The target is a HIT domain-containing protein from Microbotryum.

Target sequence: MASSQNATSSYPKPSPSKPSPSSGHRTSSASSVSGDAGKSSEPDRIEMEEGCTFCEIRDRVQRAARVYEDEHVMAFLDILPIREGHLLVVPKAHYARVSQLPSLLSSHLGSVLPLLSRSLAKALKNPDFNIVSNTGYAQIVHHVHFHIVPAPNLNLNSSSSTNTSTNANRTGWASLVGREELDESEGEALARKIRECVHEELAKEKEGRGKGKGKGISKL

Starting nanobody (VHH), numbered sequentially rather than by an antibody scheme: QVQLQESGGGLVQSGGSLRLSCAASRNDIIIYSWGWYRQAPGNQRELVASIGRYGVTIYVDSVKGRFTISRDIAENTVYLQMNSLNPEDTAVYYCKGFGPEKGEPYEYWGKGTQVTVSS

Backbone model:
């Protein structure tokens, strides 16, 4: 699938070098390791891992402004953000559709979303956001990903230019029209700010768990 | 400097059990998720089991029901209980952790411990 305009405009094309033995290993994904050579008669045009932008980011073939990584999940800034701080939260294993995710991987992804949401809200001083995952409809990169998109700043008596805010909500989640590419330098600075907030949230979690002697189980 | 150190490997008869441990050298760092990997001779290193921040575990199919990953947050330690071992489990086992270093994601790897299952 060539492509999604999103993939071509969101992230630079890799060189056509192919590191054939990749020393990176993919997390074990049944779809990426199954020999589709034989038995599957399904067309694989949208399930192929080769050429997938997010797999290339996982494998360090393509750069990204990264804010989080663990054994199964990575997160980085969208390079065509709807609004400042637009994050993508992505399983390392290649699955094209959310409905195909194994249950335990889905649970792990779900556990990462609140951490990243708190961190992003703190970094931007904006508690409000949407979380969206497109499957098929408006899905440009056919590798599962969750968007975390900060809400527009409704306190707009500022002189910052809001006239360019033909905001993406009017064009819907299906469109890249009107988005500007994230400047690489500004993106890295923002990613660093978010990473610092991720570190702070992880430190709070460790302190709370290390003090687990009858400390108030939160009423929630 | 953070170092991970595995222990508990060795030689065991088929059907036997071993418990691997892996500890970080410091308790003042955050390791927020852990994994065990293994590498048999001539093969690539593969994930065996992982445990995330909230205790969600993921296992490769060949070890489900036989291996159990667990952790002790206060001691910065991860464990792999391996039961019903068979010769195909023979490998060097590595622990891996993710923790921020100065606000960036960072992988930590142990040096590995040999597990040999004799038939």
């Amino acid at each position: 699938m060539a492509s999604s305009q999103n993939a071509t405009s969101s992230y630079p094309k890799p060189s056509p070098s192919k590191p054939s033995p990749s020393s990176g290993h993919r997390t074990s994904s049944a779809s990426s390791v199954s020999g589709d050579a034989g038995k599957s008669s399904e067309p694989d045009r949208i399930e192929m891992e080769e050429g997938c932008t997010f797999c290339e980011i996982r494998d360090r073939v393509q750069r990204a402004a990264r804010v989080y990584e663990d054994e199964h999940v990575m997160a980085f800034l969208d390079i065509l953000p709807i609004r400042e701080g637009h994050l993508l939260v992505v399983p390392k294993a290649h699955y094209a559709r959310v409905s195909q995710l194994p249950s335990l991987l889905s649970s792990h992804l779900g556990s990462v979303l609140p951490l990243l949401s708190r961190s992003l809200a703190k970094a931007l001083k904006n508690p409000d956001f949407n979380i969206v995952s497109n499957t098929g409809y408006a899905q440009i990169v056919h590798h599962v990903h969750f968007h975390i998109v900060p809400a527009p700043n409704l306190n707009l008596n500022s002189s910052s230019s809001t006239n360019t805010s033909t905001n993406a909500n009017r064009t819907g989640w299906a469109s890249l029209v009107g988005r500007e590419e994230l400047d690489e330098s500004e993106g890295e600075a923002l990613a660093r700010k978010i990473r610092e907030c991720v570190h702070e949230e992880l430190a709070k979690e460790k302190e709370g768990r290390g003090k687990g002697k009858g400390k108030g189980i939160s009423k929630l | 400097q953070v170092q991970l150190q595995e222990s508990g490997g060795g030689l065991v008869q088929s059907g036997g059990s071993l418990r691997l441990s892996c500890a970080a050298s410091r308790n003042d760092i955050i390791i927020y998720s852990w994994g065990w990997y293994r590498q048999a001779p001539g093969n690539q290193r593969e994930l065996v089991a992982s445990i995330g921040r909230y205790g969600v575990t993921i296992y490769v199919d060949s070890v489900k029901g036989r291996f159990t990953i667990s952790r002790d947050i206060a001691e910065n330690t991860v464990y792999l209980q391996m039961n019903s071992l068979n010769p195909e489990d023979t490998a060097v086992y590595y622990c891996k952790g993710f923790g921020p270093e100065k606000g960036e994601p960072y992988e930590y790897w142990g040096k590995g411990t040999q597990v040999t299952v004799s038939s």

All structures and effects on binding are computer predictions, not measurements.

## Round 1: S50Y

Ser50 in the binder's CDR2 lies against target Glu71 and His72 and hydrogen-bonds to the histidine. Replacing it with tyrosine is strongly disfavored by the calculation, and the starting design stays. The variant has no reliable placement on the target, possibly because the ring is too large for the space serine fills.

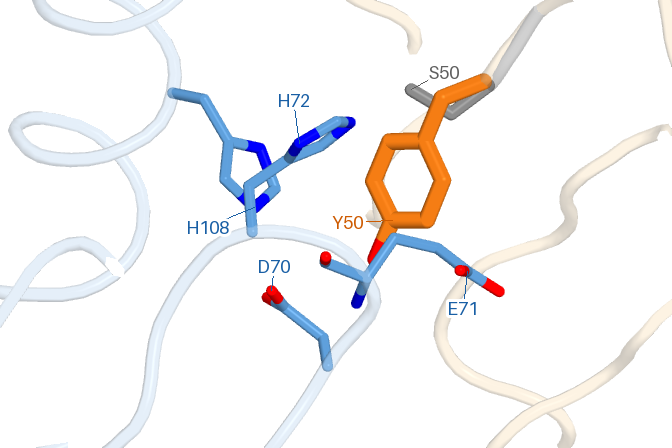
S50Y overlaid on the earlier pose, with the old side chain gray, the new one orange and target Asp70, Glu71, His72 and His108 blue. Here and below, any dashes link polar atoms that lie close in one sampled model; the discussion ignores those that don't recur across predictions.

## Round 2: K96Y

Tyrosine replaces CDR3 Lys96, which rests against target Glu71 and forms a salt bridge with it. The predicted effect is strongly negative, so lysine is kept. No dependable complex emerges; a likely factor is that a neutral ring cannot balance the glutamate's charge.

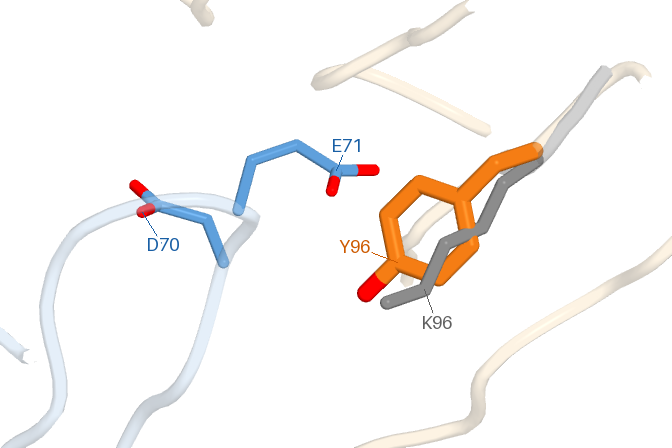
K96Y overlaid on the earlier pose beside target Asp70 and Glu71.

## Round 3: I29M

Ile29 in CDR1, whose backbone hydrogen-bonds to target Lys206, becomes methionine. The variant ranks about level with the starting design and is not adopted. The binder shifts, and Met29 only grazes Lys206. Since the original contact uses the backbone, side-chain identity may matter little here.

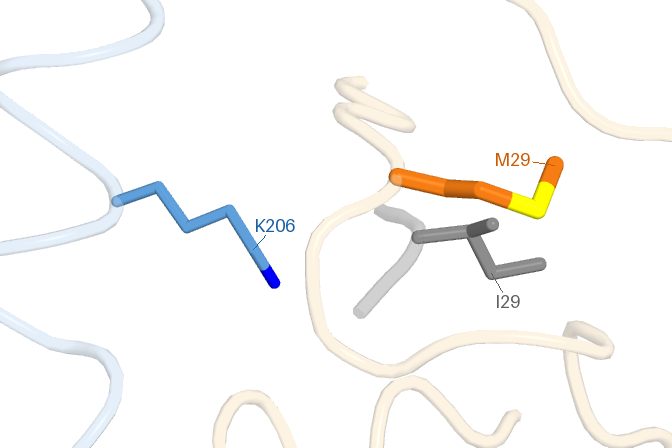
I29M with target Lys206.

## Round 4: P105I

Pro105 in CDR3 contacts target Tyr68 and is changed to isoleucine. This substitution ranks far higher and gives the best design so far.

In an adjusted pose, Ile105 reaches target Arg66, Val67, Tyr68, Glu69 and Arg195. Neighboring binder Glu104 gains a salt bridge to target Arg192 while giving up its packing against Arg195. The branched hydrocarbon probably covers the target's strand better than proline's compact ring, and removing proline may also let the loop settle differently.

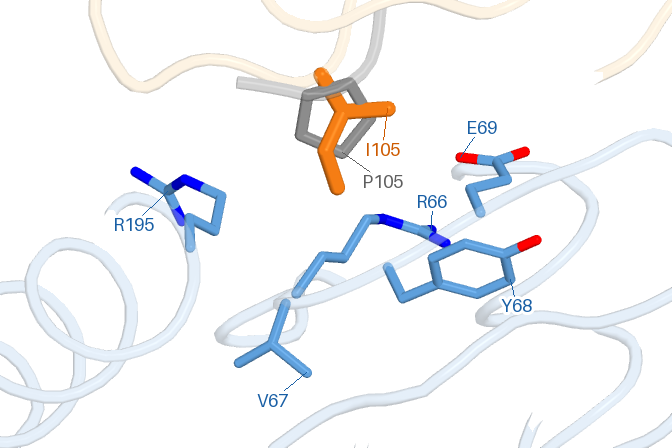
P105I with target Arg66, Val67, Tyr68, Glu69 and Arg195.

## Round 5: I105E

The binder's new Ile105, spanning target Arg66 through Glu69 and Arg195, becomes glutamate. The change is predicted to be very harmful, and isoleucine stays. The variant cannot be placed with confidence. Despite the nearby arginines, a carboxylate may be costly to bury beside target Tyr68 and Glu69.

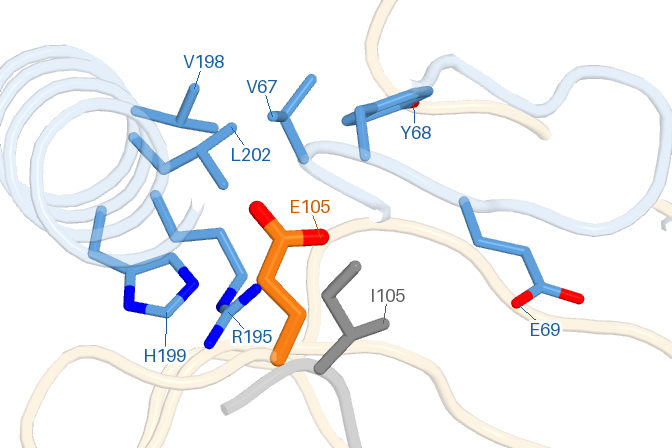
I105E overlaid on the earlier pose near target Val67, Tyr68, Glu69 and Arg195.

## Round 6: Y32R

Arginine replaces CDR1 Tyr32, which sits against target Tyr68 and Leu202 and hydrogen-bonds to the backbone of Glu69. The variant ranks far below the best design so far and is dropped. Its binding geometry is uncertain, but a flexible, charged chain plausibly makes a poor substitute for a ring among these largely nonpolar neighbors.

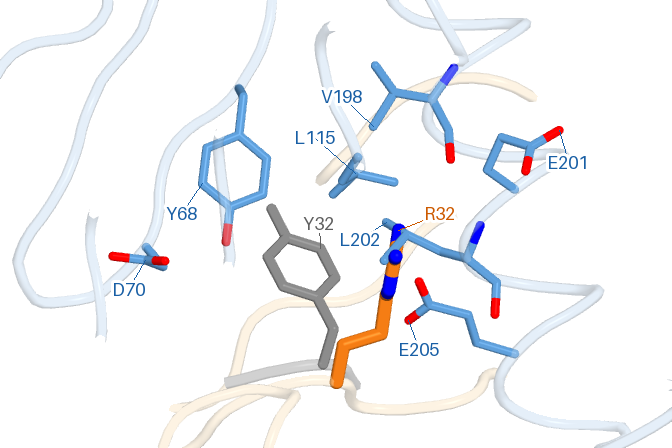
Y32R overlaid on the earlier pose near target Tyr68, Asp70 and Leu202.

## Round 7: E107W

Glu107 in CDR3 lies close to the like charge of target Glu69. A tryptophan here is strongly disfavored by the calculation, so glutamate remains.

Trp107 leans on target Arg60, the pose moves, and binder Val56 meets target His108. These added contacts do not explain the drop. Removing an apparent repulsion does not guarantee a better prediction.

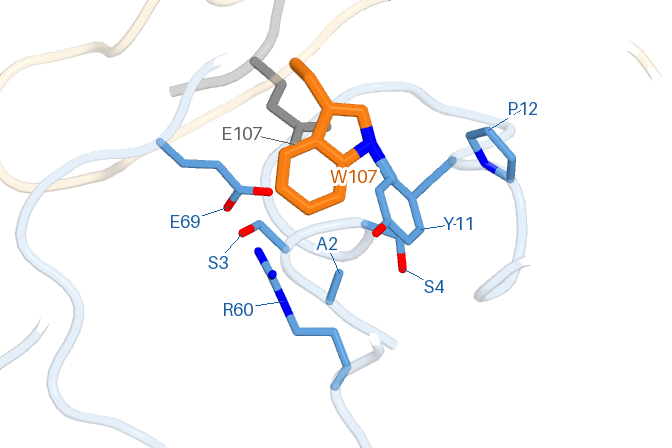
E107W with nearby target residues, including Arg60 and Glu69.

## Round 8: G55Y

Gly55 in CDR2 has no consistent contact with the target and is changed to tyrosine. The predicted effect is negative, and glycine is retained.

Tyr55 finds no steady partner either. As the binder shifts, its Ile29 loses the backbone hydrogen bond to target Lys206, and its Ile30 moves from target Leu202 to Lys206. Glycine may permit a loop shape that tyrosine disturbs.

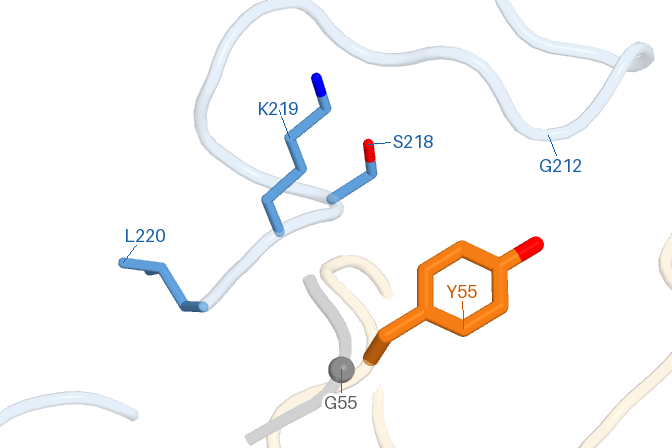
G55Y with target Gly212, Ser218, Lys219 and Leu220.

## Round 9: E104V

Valine replaces CDR3 Glu104, which forms salt bridges with target Arg192 and Arg195. The variant ranks much lower and is set aside. The pose changes, and Val104 only brushes Arg195. Lost charge pairing is a tempting explanation, but this substitution alone cannot separate charge from side-chain shape.

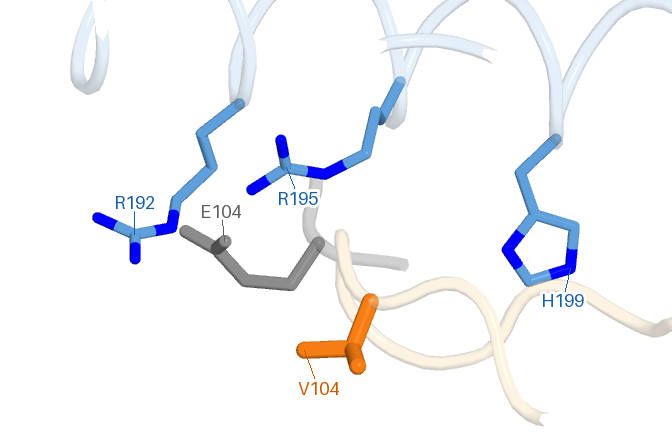
E104V with target Arg192, Arg195 and His199.

## Round 10: I105W

Binder Ile105, lying along target Arg66 through Glu69 and Arg195, now becomes tryptophan. The calculation strongly disfavors it, leaving isoleucine in place. No trustworthy pose results. Taken with proline and glutamate, this suggests that the site suits a medium-sized nonpolar chain and cannot accommodate an indole.

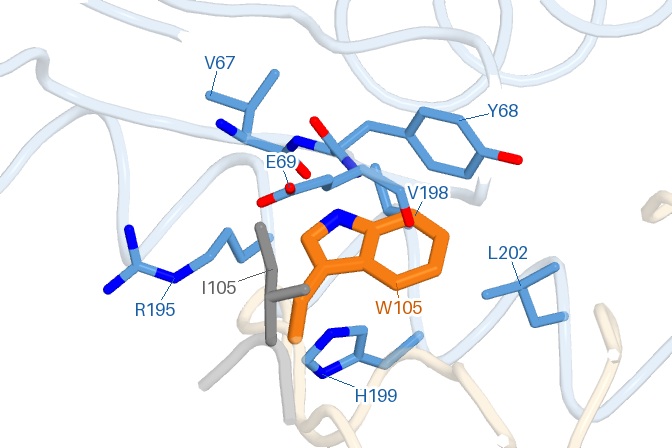
I105W overlaid on the earlier pose near target Tyr68, Arg195, Val198 and His199.

## Round 11: Y54S

Tyr54 in CDR2 touches target Ser111 and hydrogen-bonds to Glu205. Shortening it to serine is predicted to be helpful, and Y54S joins P105I in the best design so far.

The binder repositions, with Ser54 making only light contact with target His108, Ser111 and Arg209. Direct contacts do not account for the gain; perhaps shedding the ring lets the loop sit more comfortably.

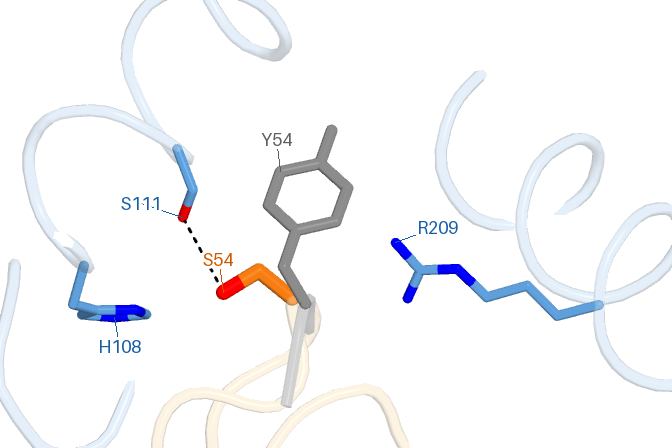
Y54S near target His108, Ser111 and Arg209, with the old binder overlaid on the new pose.

## Round 12: Y32F

Phenylalanine removes the hydroxyl from binder Tyr32, which contacts target Tyr68 and Leu202 and hydrogen-bonds to the Glu69 backbone. The variant ranks lower, so tyrosine stays.

Phe32 keeps both ring contacts but lacks the hydrogen bond. Among other rearrangements, binder Asn76 loses a hydrogen bond to target Lys206, and binder Ile105 leaves target Glu69. Given the arginine result, this position appears to need both ring and hydroxyl.

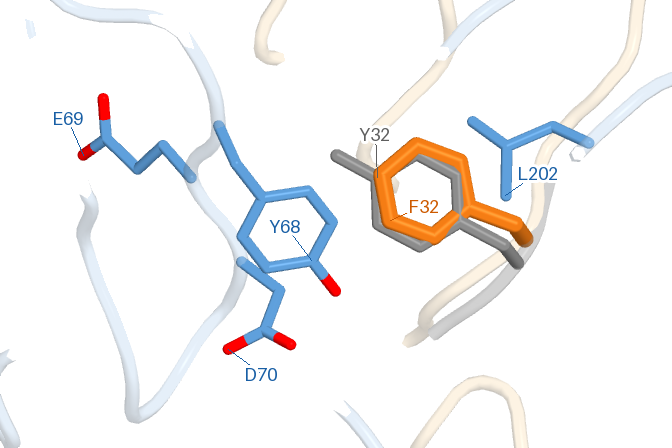
Y32F with target Tyr68, Glu69, Asp70 and Leu202.

## Round 13: E104L

Binder Glu104, paired with target Arg192 and Arg195, is changed to leucine. The substitution is predicted to be harmless but no real improvement, and it is not carried forward.

In a shifted pose, Leu104 scarcely reaches Arg195. Leucine loses the same salt bridges as valine, so their loss alone cannot explain round 9. Valine's branching next to the backbone may suit this loop poorly.

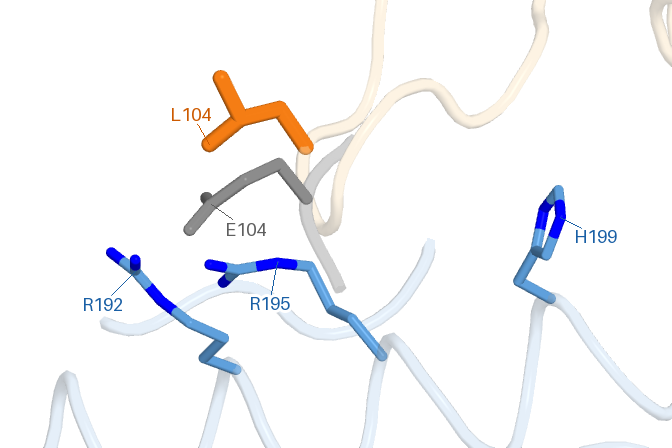
E104L with target Arg192, Arg195 and His199.

## Round 14: K96R

Arginine replaces binder Lys96, the salt-bridge partner of target Glu71. The predicted effect is negative, and lysine remains.

Arg96 keeps the bridge, but the binder moves: its Asn76 loses the hydrogen bond to target Lys206, and its Ile105 parts from target Glu69. With tyrosine also disfavored, the site seems to call for lysine's shape as well as its charge.

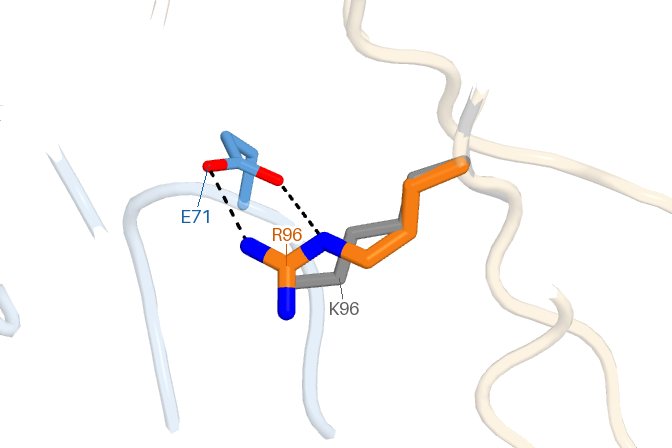
K96R beside target Glu71, with the old binder overlaid on the new pose.

## Round 15: R53F

Arg53 in CDR2 contacts target Tyr68 and Leu115, hydrogen-bonds to the Ser111 backbone and forms a salt bridge with Glu205. It also lies near the positive charge of target Arg118, and its own backbone bonds to target Arg209. Phenylalanine in its place is favored by the calculation and enters the best design so far.

Phe53 keeps the backbone bond and nestles among target Tyr68, His108, Ser111, Val112, Leu115, Leu202 and Glu205, while binder Ile30 loses contact with Leu202. Filling this partly hydrophobic pocket and relieving the repulsion probably outweigh the lost polar interactions.

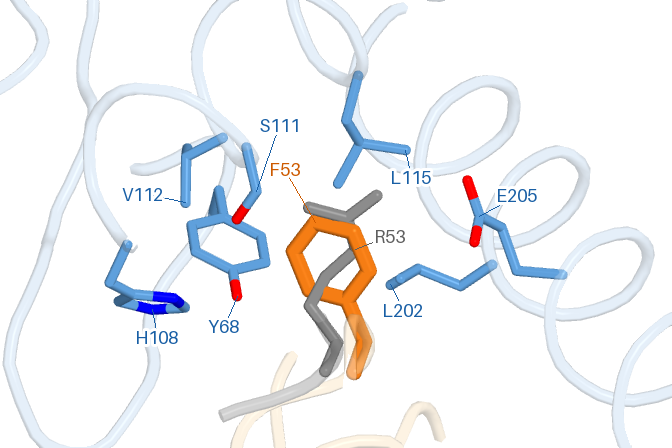
R53F with target Tyr68, His108, Ser111, Val112, Leu115, Leu202 and Glu205.

## Round 16: W34M

Trp34 in CDR1, in marginal contact with target Glu71, becomes methionine. This is predicted to be harmful, so tryptophan is kept.

Met34 has no stable target contact. Other CDR1 residues gain contacts, but binder Lys96 no longer packs against Glu71. The tryptophan may act indirectly by supporting that lysine.

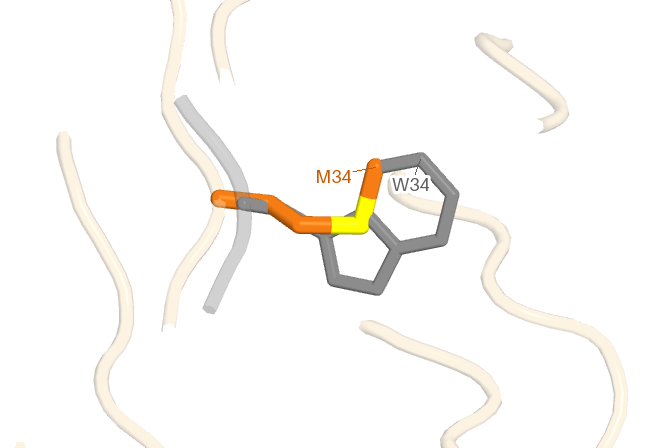
W34M, with no target residue close enough to be drawn.

## Final design

The overall best design carries R53F, Y54S and P105I. It ranks far above the start, and its interface is predicted with confidence.

Final sequence: QVQLQESGGGLVQSGGSLRLSCAASRNDIIIYSWGWYRQAPGNQRELVASIGFSGVTIYVDSVKGRFTISRDIAENTVYLQMNSLNPEDTAVYYCKGFGPEKGEIYEYWGKGTQVTVSS

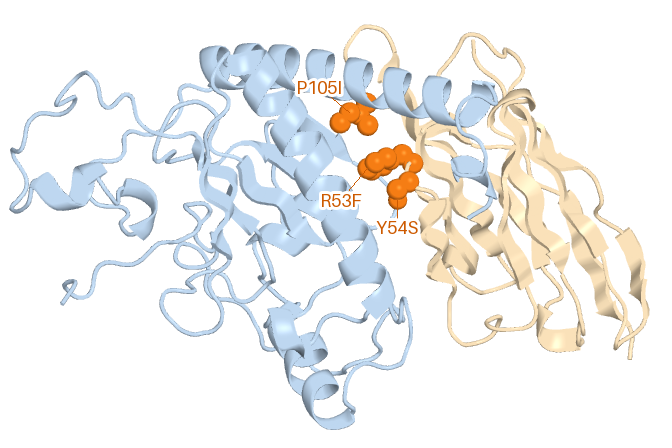
The final complex, with the target pale blue, the binder pale orange and the changed side chains as orange spheres.

## What this target wants from a binder

The predictions favor well-fitted hydrophobic contact around target Tyr68. Binder position 53 prefers phenylalanine to arginine in the pocket lined by target Val112, Leu115 and Leu202. Binder position 105 does best with isoleucine, ranking far lower with proline, glutamate or tryptophan. At binder position 32, tyrosine supplies both a ring and a hydrogen bond to the target backbone.

Around target Glu71 and His72, the calculation favors a small polar serine at binder position 50 and lysine at 96, possibly supported by Trp34. Binder Tyr37, Ile58 and Phe98 also contact this loop but are untested.

The predictions argue against tyrosine at binder positions 50, 54 and 55, where small residues rank higher, and against tryptophan at 107, whose glutamate pairs with target Arg60 in the final model. Binder position 104 accepts glutamate or leucine but not valine, so shape may matter more there than its salt bridges.